The target is dUTP diphosphatase, the enzyme that hydrolyses dUTP and so helps keep uracil out of DNA. Its site consists of an exposed strand edge and a neighbouring hydrophobic surface, bordered by loops and charged side chains.

The target sequence: MPRFATPGSMCFDIYADEPEPVTIYAGRAYTFSTGIKLQIPHGYGLEVYSRSGHGFKHGIRLGNCIGIIDHDYRDELKIRLHNDSSEPYTVQVGERIAQARLVELVRTRIVSGIVEETGRGGFGSTGKL

The starting design, a 69-residue minibinder: GDELEEREEILELKLRLSKRGRKYPERYIEQIARTLGASPSLIEVVSIEEKKDYVIIVFRITRRRLVRR

A model of the two together, with the target as the first chain:
């Protein structure tokens, strides 16, 4: 099992909770049940990501790139996978279909203004292109 | 001037896992605890309540933060 065994793992896995395997045909999508409900603490959110193996090897990705789950979302977590490849892909019962991490939200204040120049331009600020 | 003040923040994450013919929830509990227990956080499983069709797990996350007074 060649993987991180340290406490510093970034994400936990999310598994499909469907009674039968699901085939996602080329160019199609399917929304999976997970059997998970969360009560996320205030000031935090859950970020949901594709599995690298799905994307890299099979063209399977989350429909919305990254799932953002707010702290007040209490319904079952659903994972929509799109098949961007030219081949069908079958998600097995209990297969890992996403991964997630809890993220602390940083309070951001948006203000209007002019961004100060630093004298550093793009494409070689010294006149080189 | 201003000094940073250390505060202990206690958070709860509640997880409900369906048992619909699936394995025990230990894998989820273990993975979540490992992920959330990354420094500087401390994590404790506060309770595991098994119901007929699902399991409820409550995690307590304790972290120390420096805040401006």
């Amino acid at each position: 099992m060649p993987r991180f065994a340290t406490p510093g793992s970034m994400c936990f896995d999310i598994y499909a909770d469907e009674p039968e395997p699901v085939t996602i045909y080329a160019g199609r999508a399917y929304t999976f049940s997970t059997g998970i409900k969360l009560q996320i603490p205030h000031g935090y959110g859950l970020e949901v990501y594709s599995r690298s193996g799905h994307g890299f090897k099979h063209g399977i990705r989350l429909g919305n790139c990254i799932g953002i789950i707010d702290h007040d979302y209490r319904d079952e977590l659903k994972i929509r996978l799109h098949n961007d490849s030219s081949e069908p892909y079958t998600v097995q019962v209990g297969e890992r279909i996403a991964q997630a991490r809890l993220v602390e939200l940083v309070r951001t204040r948006i203000v209007s203004g002019i961004v100060e120049e630093t004298g550093r331009g793009g494409f070689g600020s010294t006149g080189k292109l | 001037g201003d000094e940073l003040e250390e505060r202990e923040e206690i958070l709860e994450l509640k997880l409900r896992l369906s048992k619909r013919g699936r394995k025990y929830p230990e894998r989820y509990i273990e993975q979540i605890a490992r992920t959330l227990g990354a420094s500087p956080s401390l994590i404790e499983v506060v309770s595991i309540e098994e119901k007929k069709d699902y399991v409820i797990i409550v995690f307590r996350i304790t972290r120390r933060r420096l805040v401006r007074r």

The binder's first strand pairs with the target backbone at Gly35, Lys37 and Gln39. Its first helix lies over target Cys11 through Tyr15, and its third strand reaches target Tyr44 and Glu104. All structures and effects on binding described here are computed by a predictive model, and none is measured in a laboratory. Each trial alters the best design so far, the incumbent, and is compared with it.

What happens with tyrosine in place of Ile61? Predicted affinity is lower, and the starting design stays. On the binder's third strand, isoleucine only grazes target Leu102. The larger ring may fit poorly there, but the variant cannot be placed reliably on the target, so its contacts are unknown.

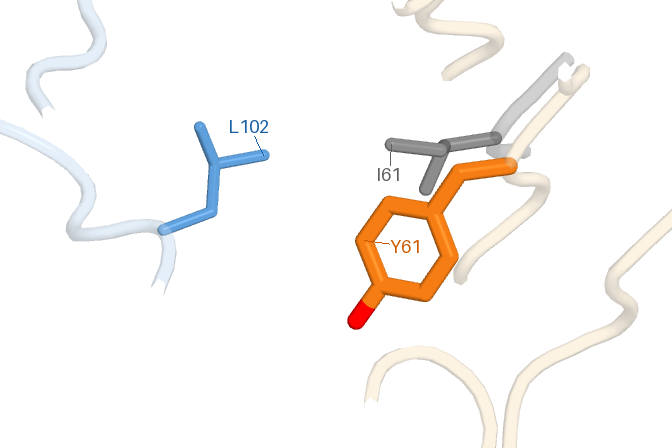
Tyrosine in place of Ile61 near target Leu102, with the old side chain gray, the new one orange and target residues blue. Each close-up shows one of several predicted models, with close polar atoms joined by dashes; the text follows the consensus of the predictions, so the two can differ.

Does serine in place of Ala38 make a difference? Predicted affinity is about the same, so alanine remains. Neither residue keeps a contact with the target from this loop, and the loss of packing between binder Arg63 and target Tyr44 carries no evident cost.

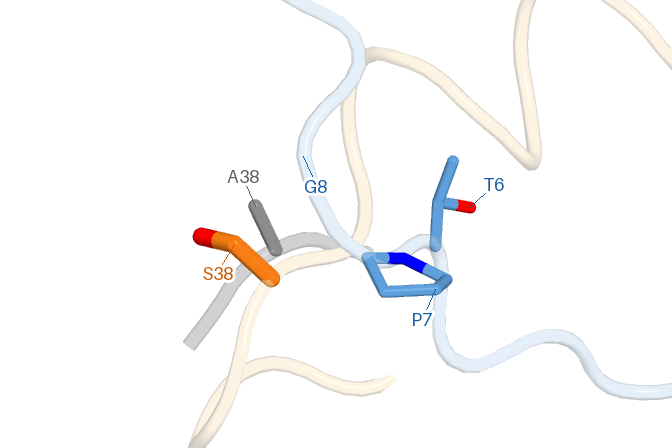
Serine in place of Ala38, with target Thr6, Pro7 and Gly8.

What about aspartate in place of Arg34, serine in place of Thr35 and arginine in place of Glu49? Together they leave predicted affinity essentially unchanged, and none is kept. In the helix, Thr35 rests against target Cys11; serine retains that contact, adds Phe12 and hydrogen-bonds to the Met10 backbone. Position 34 only skims the target either way, and position 49, on the second strand, makes no lasting contact. The binder shifts and gains hydrogen bonds elsewhere, a reminder that extra contacts need not improve a design.

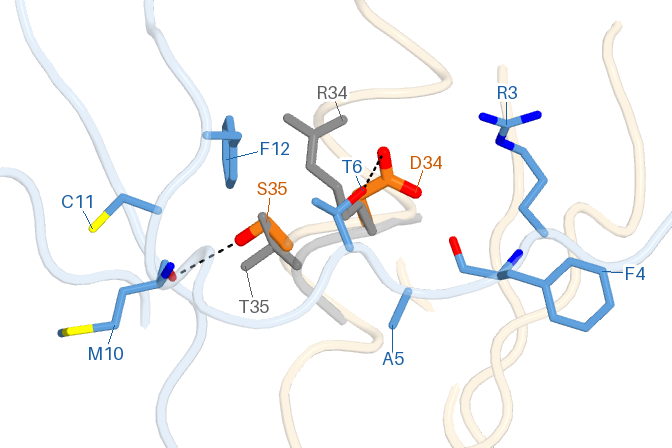
Serine in place of Thr35 and aspartate in place of Arg34, with target Arg3 through Thr6 and Met10 through Phe12.

How does the first strand take phenylalanine in place of Leu11, glutamate in place of Leu15 and proline in place of Leu17? Predicted affinity is far lower, and the incumbent stands. The leucines cover target Pro41 and Tyr44, Leu38, and Ile36, respectively, while the variant has no dependable bound arrangement. Glutamate probably brings charge onto a hydrophobic surface, and proline may distort the strand, but this trial cannot apportion the damage.

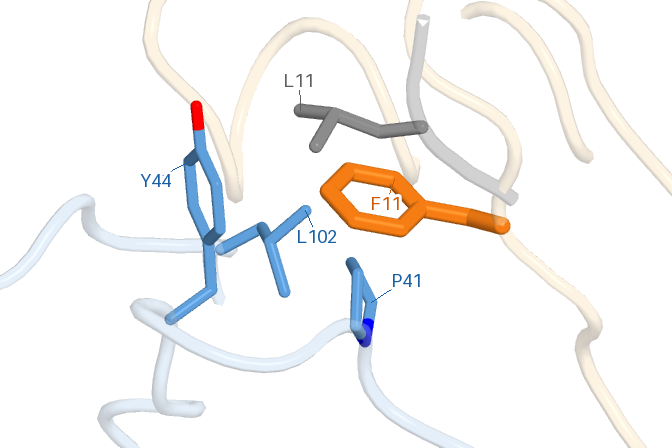
Phenylalanine in place of Leu11, overlaid on the earlier design's pose, with target Pro41, Tyr44 and Leu102.

What follows from glutamine in place of Arg16? Predicted affinity is higher, and this variant becomes the incumbent. Arginine on the first strand pairs its backbone with target Lys37 and lies against it, bringing two positive charges close. Neutral glutamine preserves both pairing and packing, so relief of repulsion is the likely benefit.

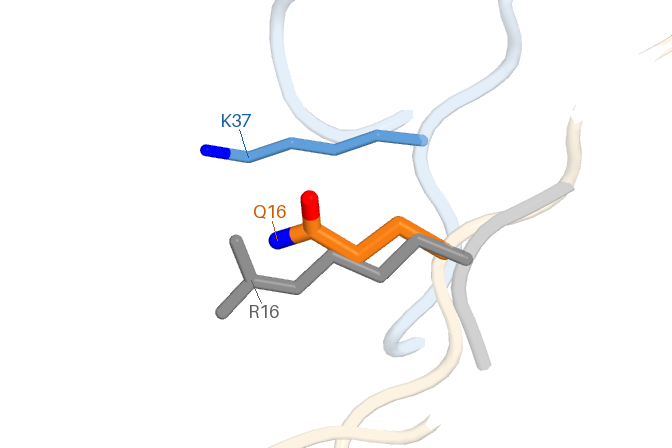
Glutamine in place of Arg16, beside target Lys37.

Would tyrosine in place of Arg64 matter? Predicted affinity hardly moves, and arginine stays. Although its third-strand neighbours Arg63 and Arg65 form salt bridges with target Glu104, position 64 has no regular partner on the target with either side chain.

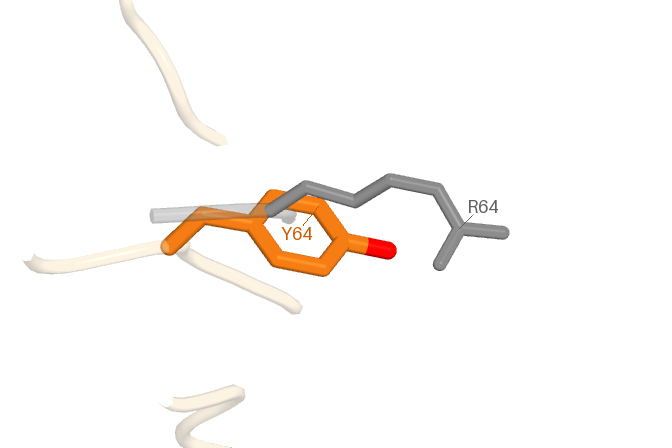
Tyrosine in place of Arg64, with no target residue close enough to draw.

How does phenylalanine in place of Leu13 fare? It gives higher predicted affinity and is carried forward. From the first strand, leucine contacts target Ile40 and Pro41. The aromatic ring keeps both and also reaches Leu102, plausibly filling this hydrophobic patch more completely. Elsewhere, binder Leu17 and Ile32 pick up packing against target Ile36 and Leu38, respectively, and binder Ser18 gains a hydrogen bond to target Asp17.

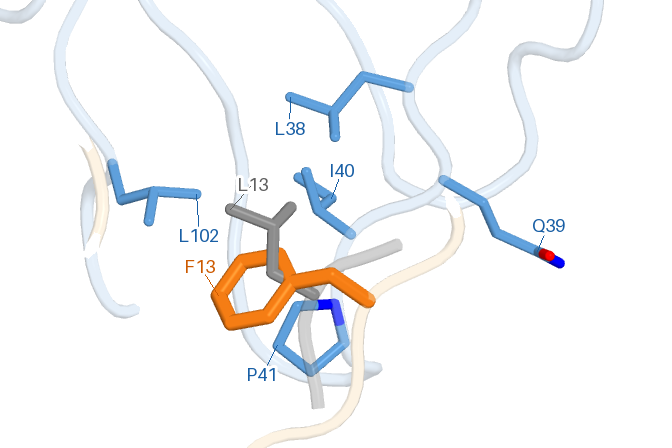
Phenylalanine in place of Leu13, with target Leu38 through Pro41 and Leu102.

What comes of leucine in place of Glu12, tyrosine in place of Ser18 and arginine in place of Gly21? The combination has much lower predicted affinity and is dropped. Position 12 stays at the margin of the interface. Tyr18 keeps the strand's backbone bond to target Gly35 but loses serine's hydrogen bond to target Asp17, while Arg21 on the helix forms a salt bridge with that aspartate and lies along its loop. Binder Leu15, Ile32 and Thr35 each lose a hydrophobic contact. The added bulk may unsettle the packing, though no single replacement can be blamed.

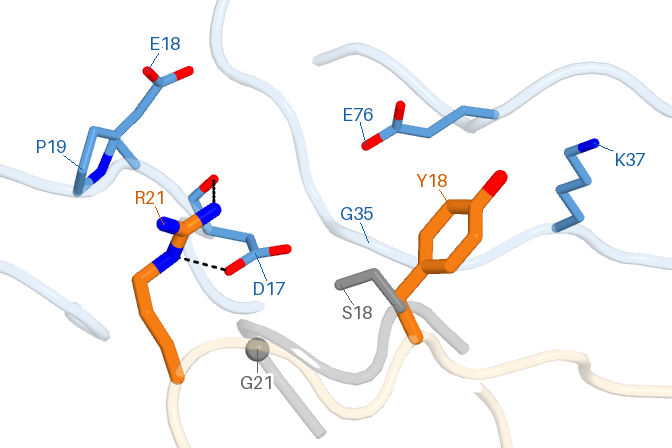
Tyrosine in place of Ser18 and arginine in place of Gly21, with target Asp17 through Pro19, Gly35, Lys37 and Glu76.

And proline in place of Glu12? Predicted affinity is far lower, so the incumbent is retained. Both residues merely brush the target near Gln39 and Pro41, which explains little. Farther off, some contacts form, while binder Ile32 and Leu36 lose touch with target Leu38 and Leu102. Proline's constrained backbone may alter how this particular design sits.

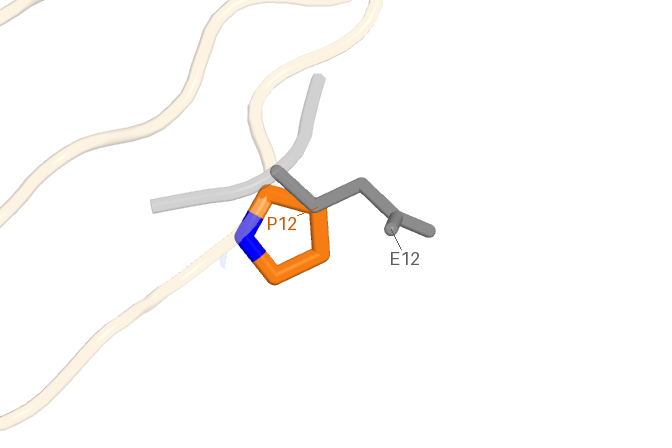
Proline in place of Glu12, with no target residue near enough to show.

What if proline in place of Glu12 comes with methionine in place of Gly21 and leucine in place of Val46? Predicted affinity is higher, and all three enter the incumbent. Pro12 now rests on target Pro41. Met21 lies against target Asp17 and Gly35, where glycine scarcely reaches the aspartate, and position 46 on the second strand stays out of the interface. Since proline alone does badly, its effect appears to depend on one or both companions.

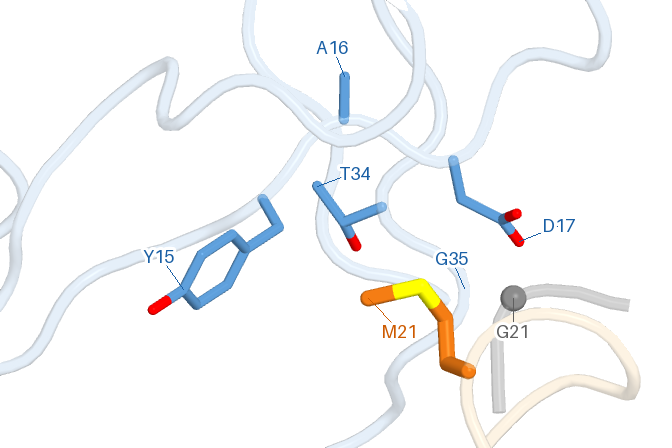
Methionine in place of Gly21, with target Tyr15 through Asp17, Thr34 and Gly35.

What does serine in place of Lys14 do? There is no appreciable change in predicted affinity, and lysine stays. The short serine gives up packing against target Gln39 but keeps the backbone hydrogen bond, suggesting that strand pairing matters more here than the side chain.

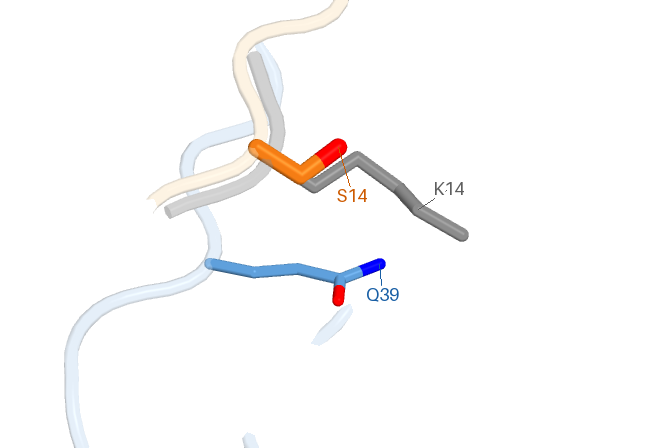
Serine in place of Lys14, beside target Gln39.

Where do leucine in place of Phe13, glycine in place of Met21 and serine in place of Arg34 lead? They lead to lower predicted affinity and are not adopted. Leu13 holds target Pro41 but loses Ile40 and Leu102, Gly21 gives up methionine's contacts, and position 34 remains peripheral. Binder Arg27 and Tyr28 also lose contacts around target Ile14 and Tyr15. The earlier single replacement at position 13 makes the missing ring a likely contributor.

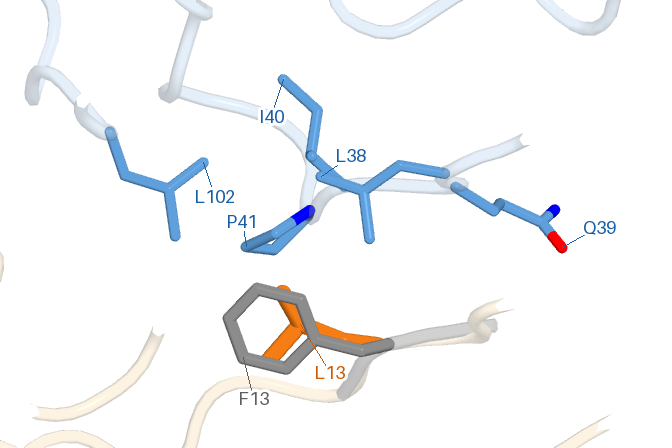
Leucine in place of Phe13, with target Leu38 through Pro41 and Leu102.

How about tryptophan in place of Phe13, methionine in place of Tyr28 and valine in place of Thr35? Predicted affinity comes out far lower, leaving the incumbent as it is. Tryptophan keeps phenylalanine's contacts and adds target Leu38. In the helix, however, Tyr28 spans target Phe12, Ile14, Tyr15 and Ile36 and hydrogen-bonds to the Tyr15 backbone, whereas methionine retains only Ile36. Val35 keeps target Met10 and Cys11 but loses Phe12. Removal of tyrosine's ring and hydroxyl is a plausible cause, although it is not tested alone.

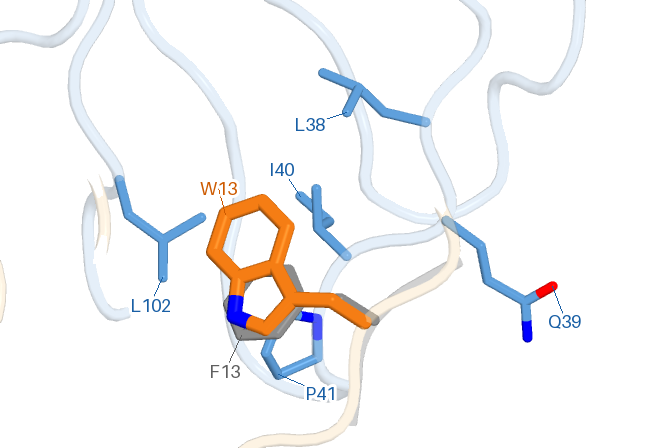
Tryptophan in place of Phe13, with target Leu38 through Pro41 and Leu102.

Does valine in place of Ile57 change anything? Predicted affinity stays level, and the replacement is set aside. It shortens a third-strand side chain that does not engage the target in either form.

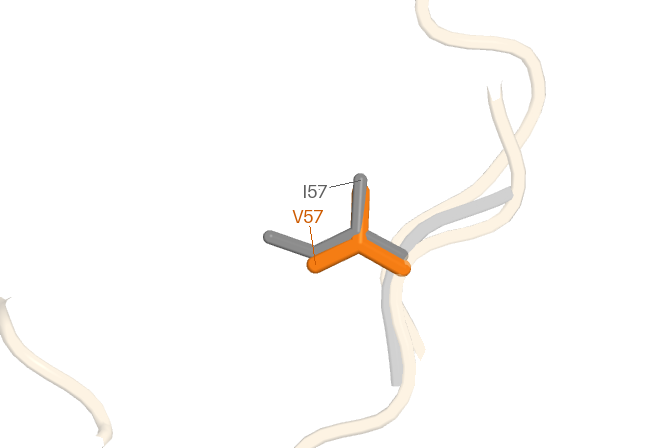
Valine in place of Ile57, with no target residue within drawing range.

What is the effect of tyrosine in place of Leu4? Predicted affinity is much the same, so leucine remains. This early part of the first strand lies outside the interface, and the ring finds no consistent partner on the target.

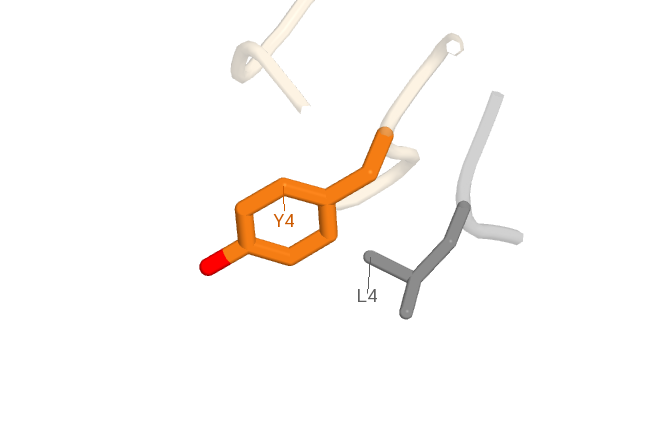
Tyrosine in place of Leu4, with no target residue close enough to appear.

How does glutamine in place of Met21 compare? The two give similar predicted affinity, and the incumbent holds. Glutamine keeps the contact with target Gly35 and trades packing against Asp17 for a hydrogen bond to the Thr34 backbone, apparently an even exchange.

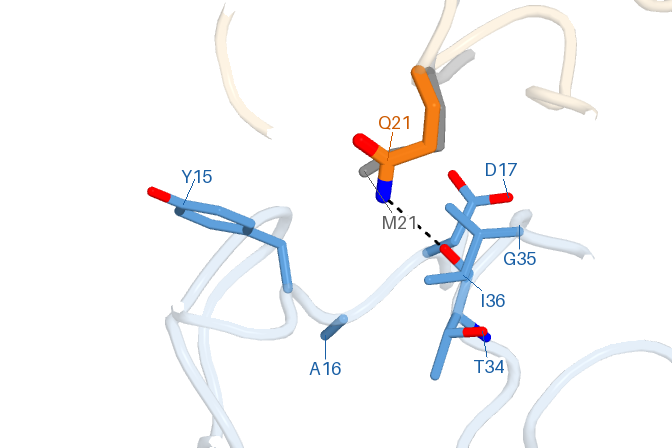
Glutamine in place of Met21, with target Tyr15 through Asp17 and Thr34 through Ile36.

What results from glycine in place of Met21, methionine in place of Pro25 and valine in place of Ile57? Predicted affinity is higher, and all three are kept. Glycine surrenders methionine's packing against target Asp17 and Gly35, and positions 25 and 57 have no stable target contact before or after, so direct contacts do not explain the gain. Binder Tyr24 does newly settle against target Tyr15. Removing the adjacent proline may let the helix adjust, but that replacement is not isolated.

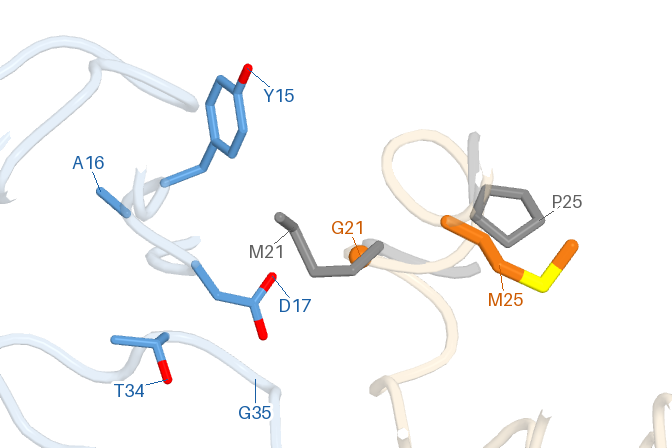
Glycine in place of Met21 and methionine in place of Pro25, with target Tyr15 through Asp17, Thr34 and Gly35.

This variant is the best overall, with far higher predicted affinity than the start and a confidently modelled interface. It differs from the start in carrying Pro12, Phe13, Gln16, Met25, Leu46 and Val57.

Its sequence: GDELEEREEILPFKLQLSKRGRKYMERYIEQIARTLGASPSLIEVLSIEEKKDYVIVVFRITRRRLVRR

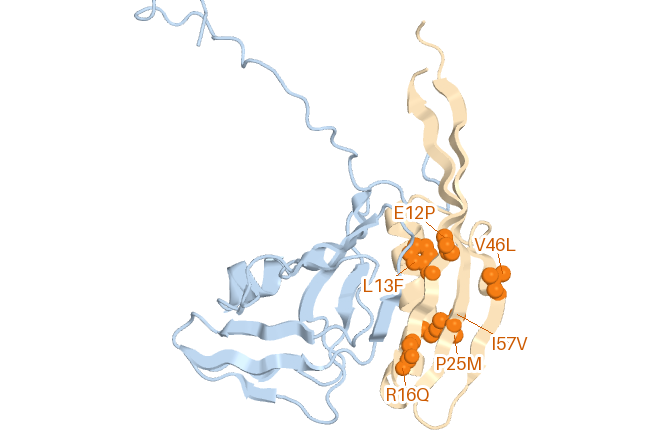
The whole final complex, with the target pale blue, the binder pale orange and side chains that differ from the start as orange spheres.

For this target, the predictions favor a binder strand whose positions 14, 16 and 18 pair with the backbone of target Gln39, Lys37 and Gly35. Position 16 does better with neutral glutamine than with arginine, position 14 tolerates lysine or serine, and a small serine at 18 can bond to target Asp17. Leucines at binder positions 11, 15 and 17 cover the hydrophobic surface, and phenylalanine at 13 extends that cover to target Leu102.

On the helix, the favored design keeps Tyr28 for broad aromatic packing and a hydrogen bond, Gln31 for polar contacts, and Ile32, Thr35 and Leu36 for further packing. At the borders, binder Arg20 meets target Asp17, and binder Arg63 and Arg65 meet target Glu104, though these salt bridges are never tested directly.

The predictions argue against positive charge beside target Lys37 and, less certainly because the replacements come in groups, against charge at binder position 15, proline at 17, bulk at 18 and loss of Tyr28. Proline at 12 is favored only with accompanying replacements, and single replacements away from the interface make little predicted difference.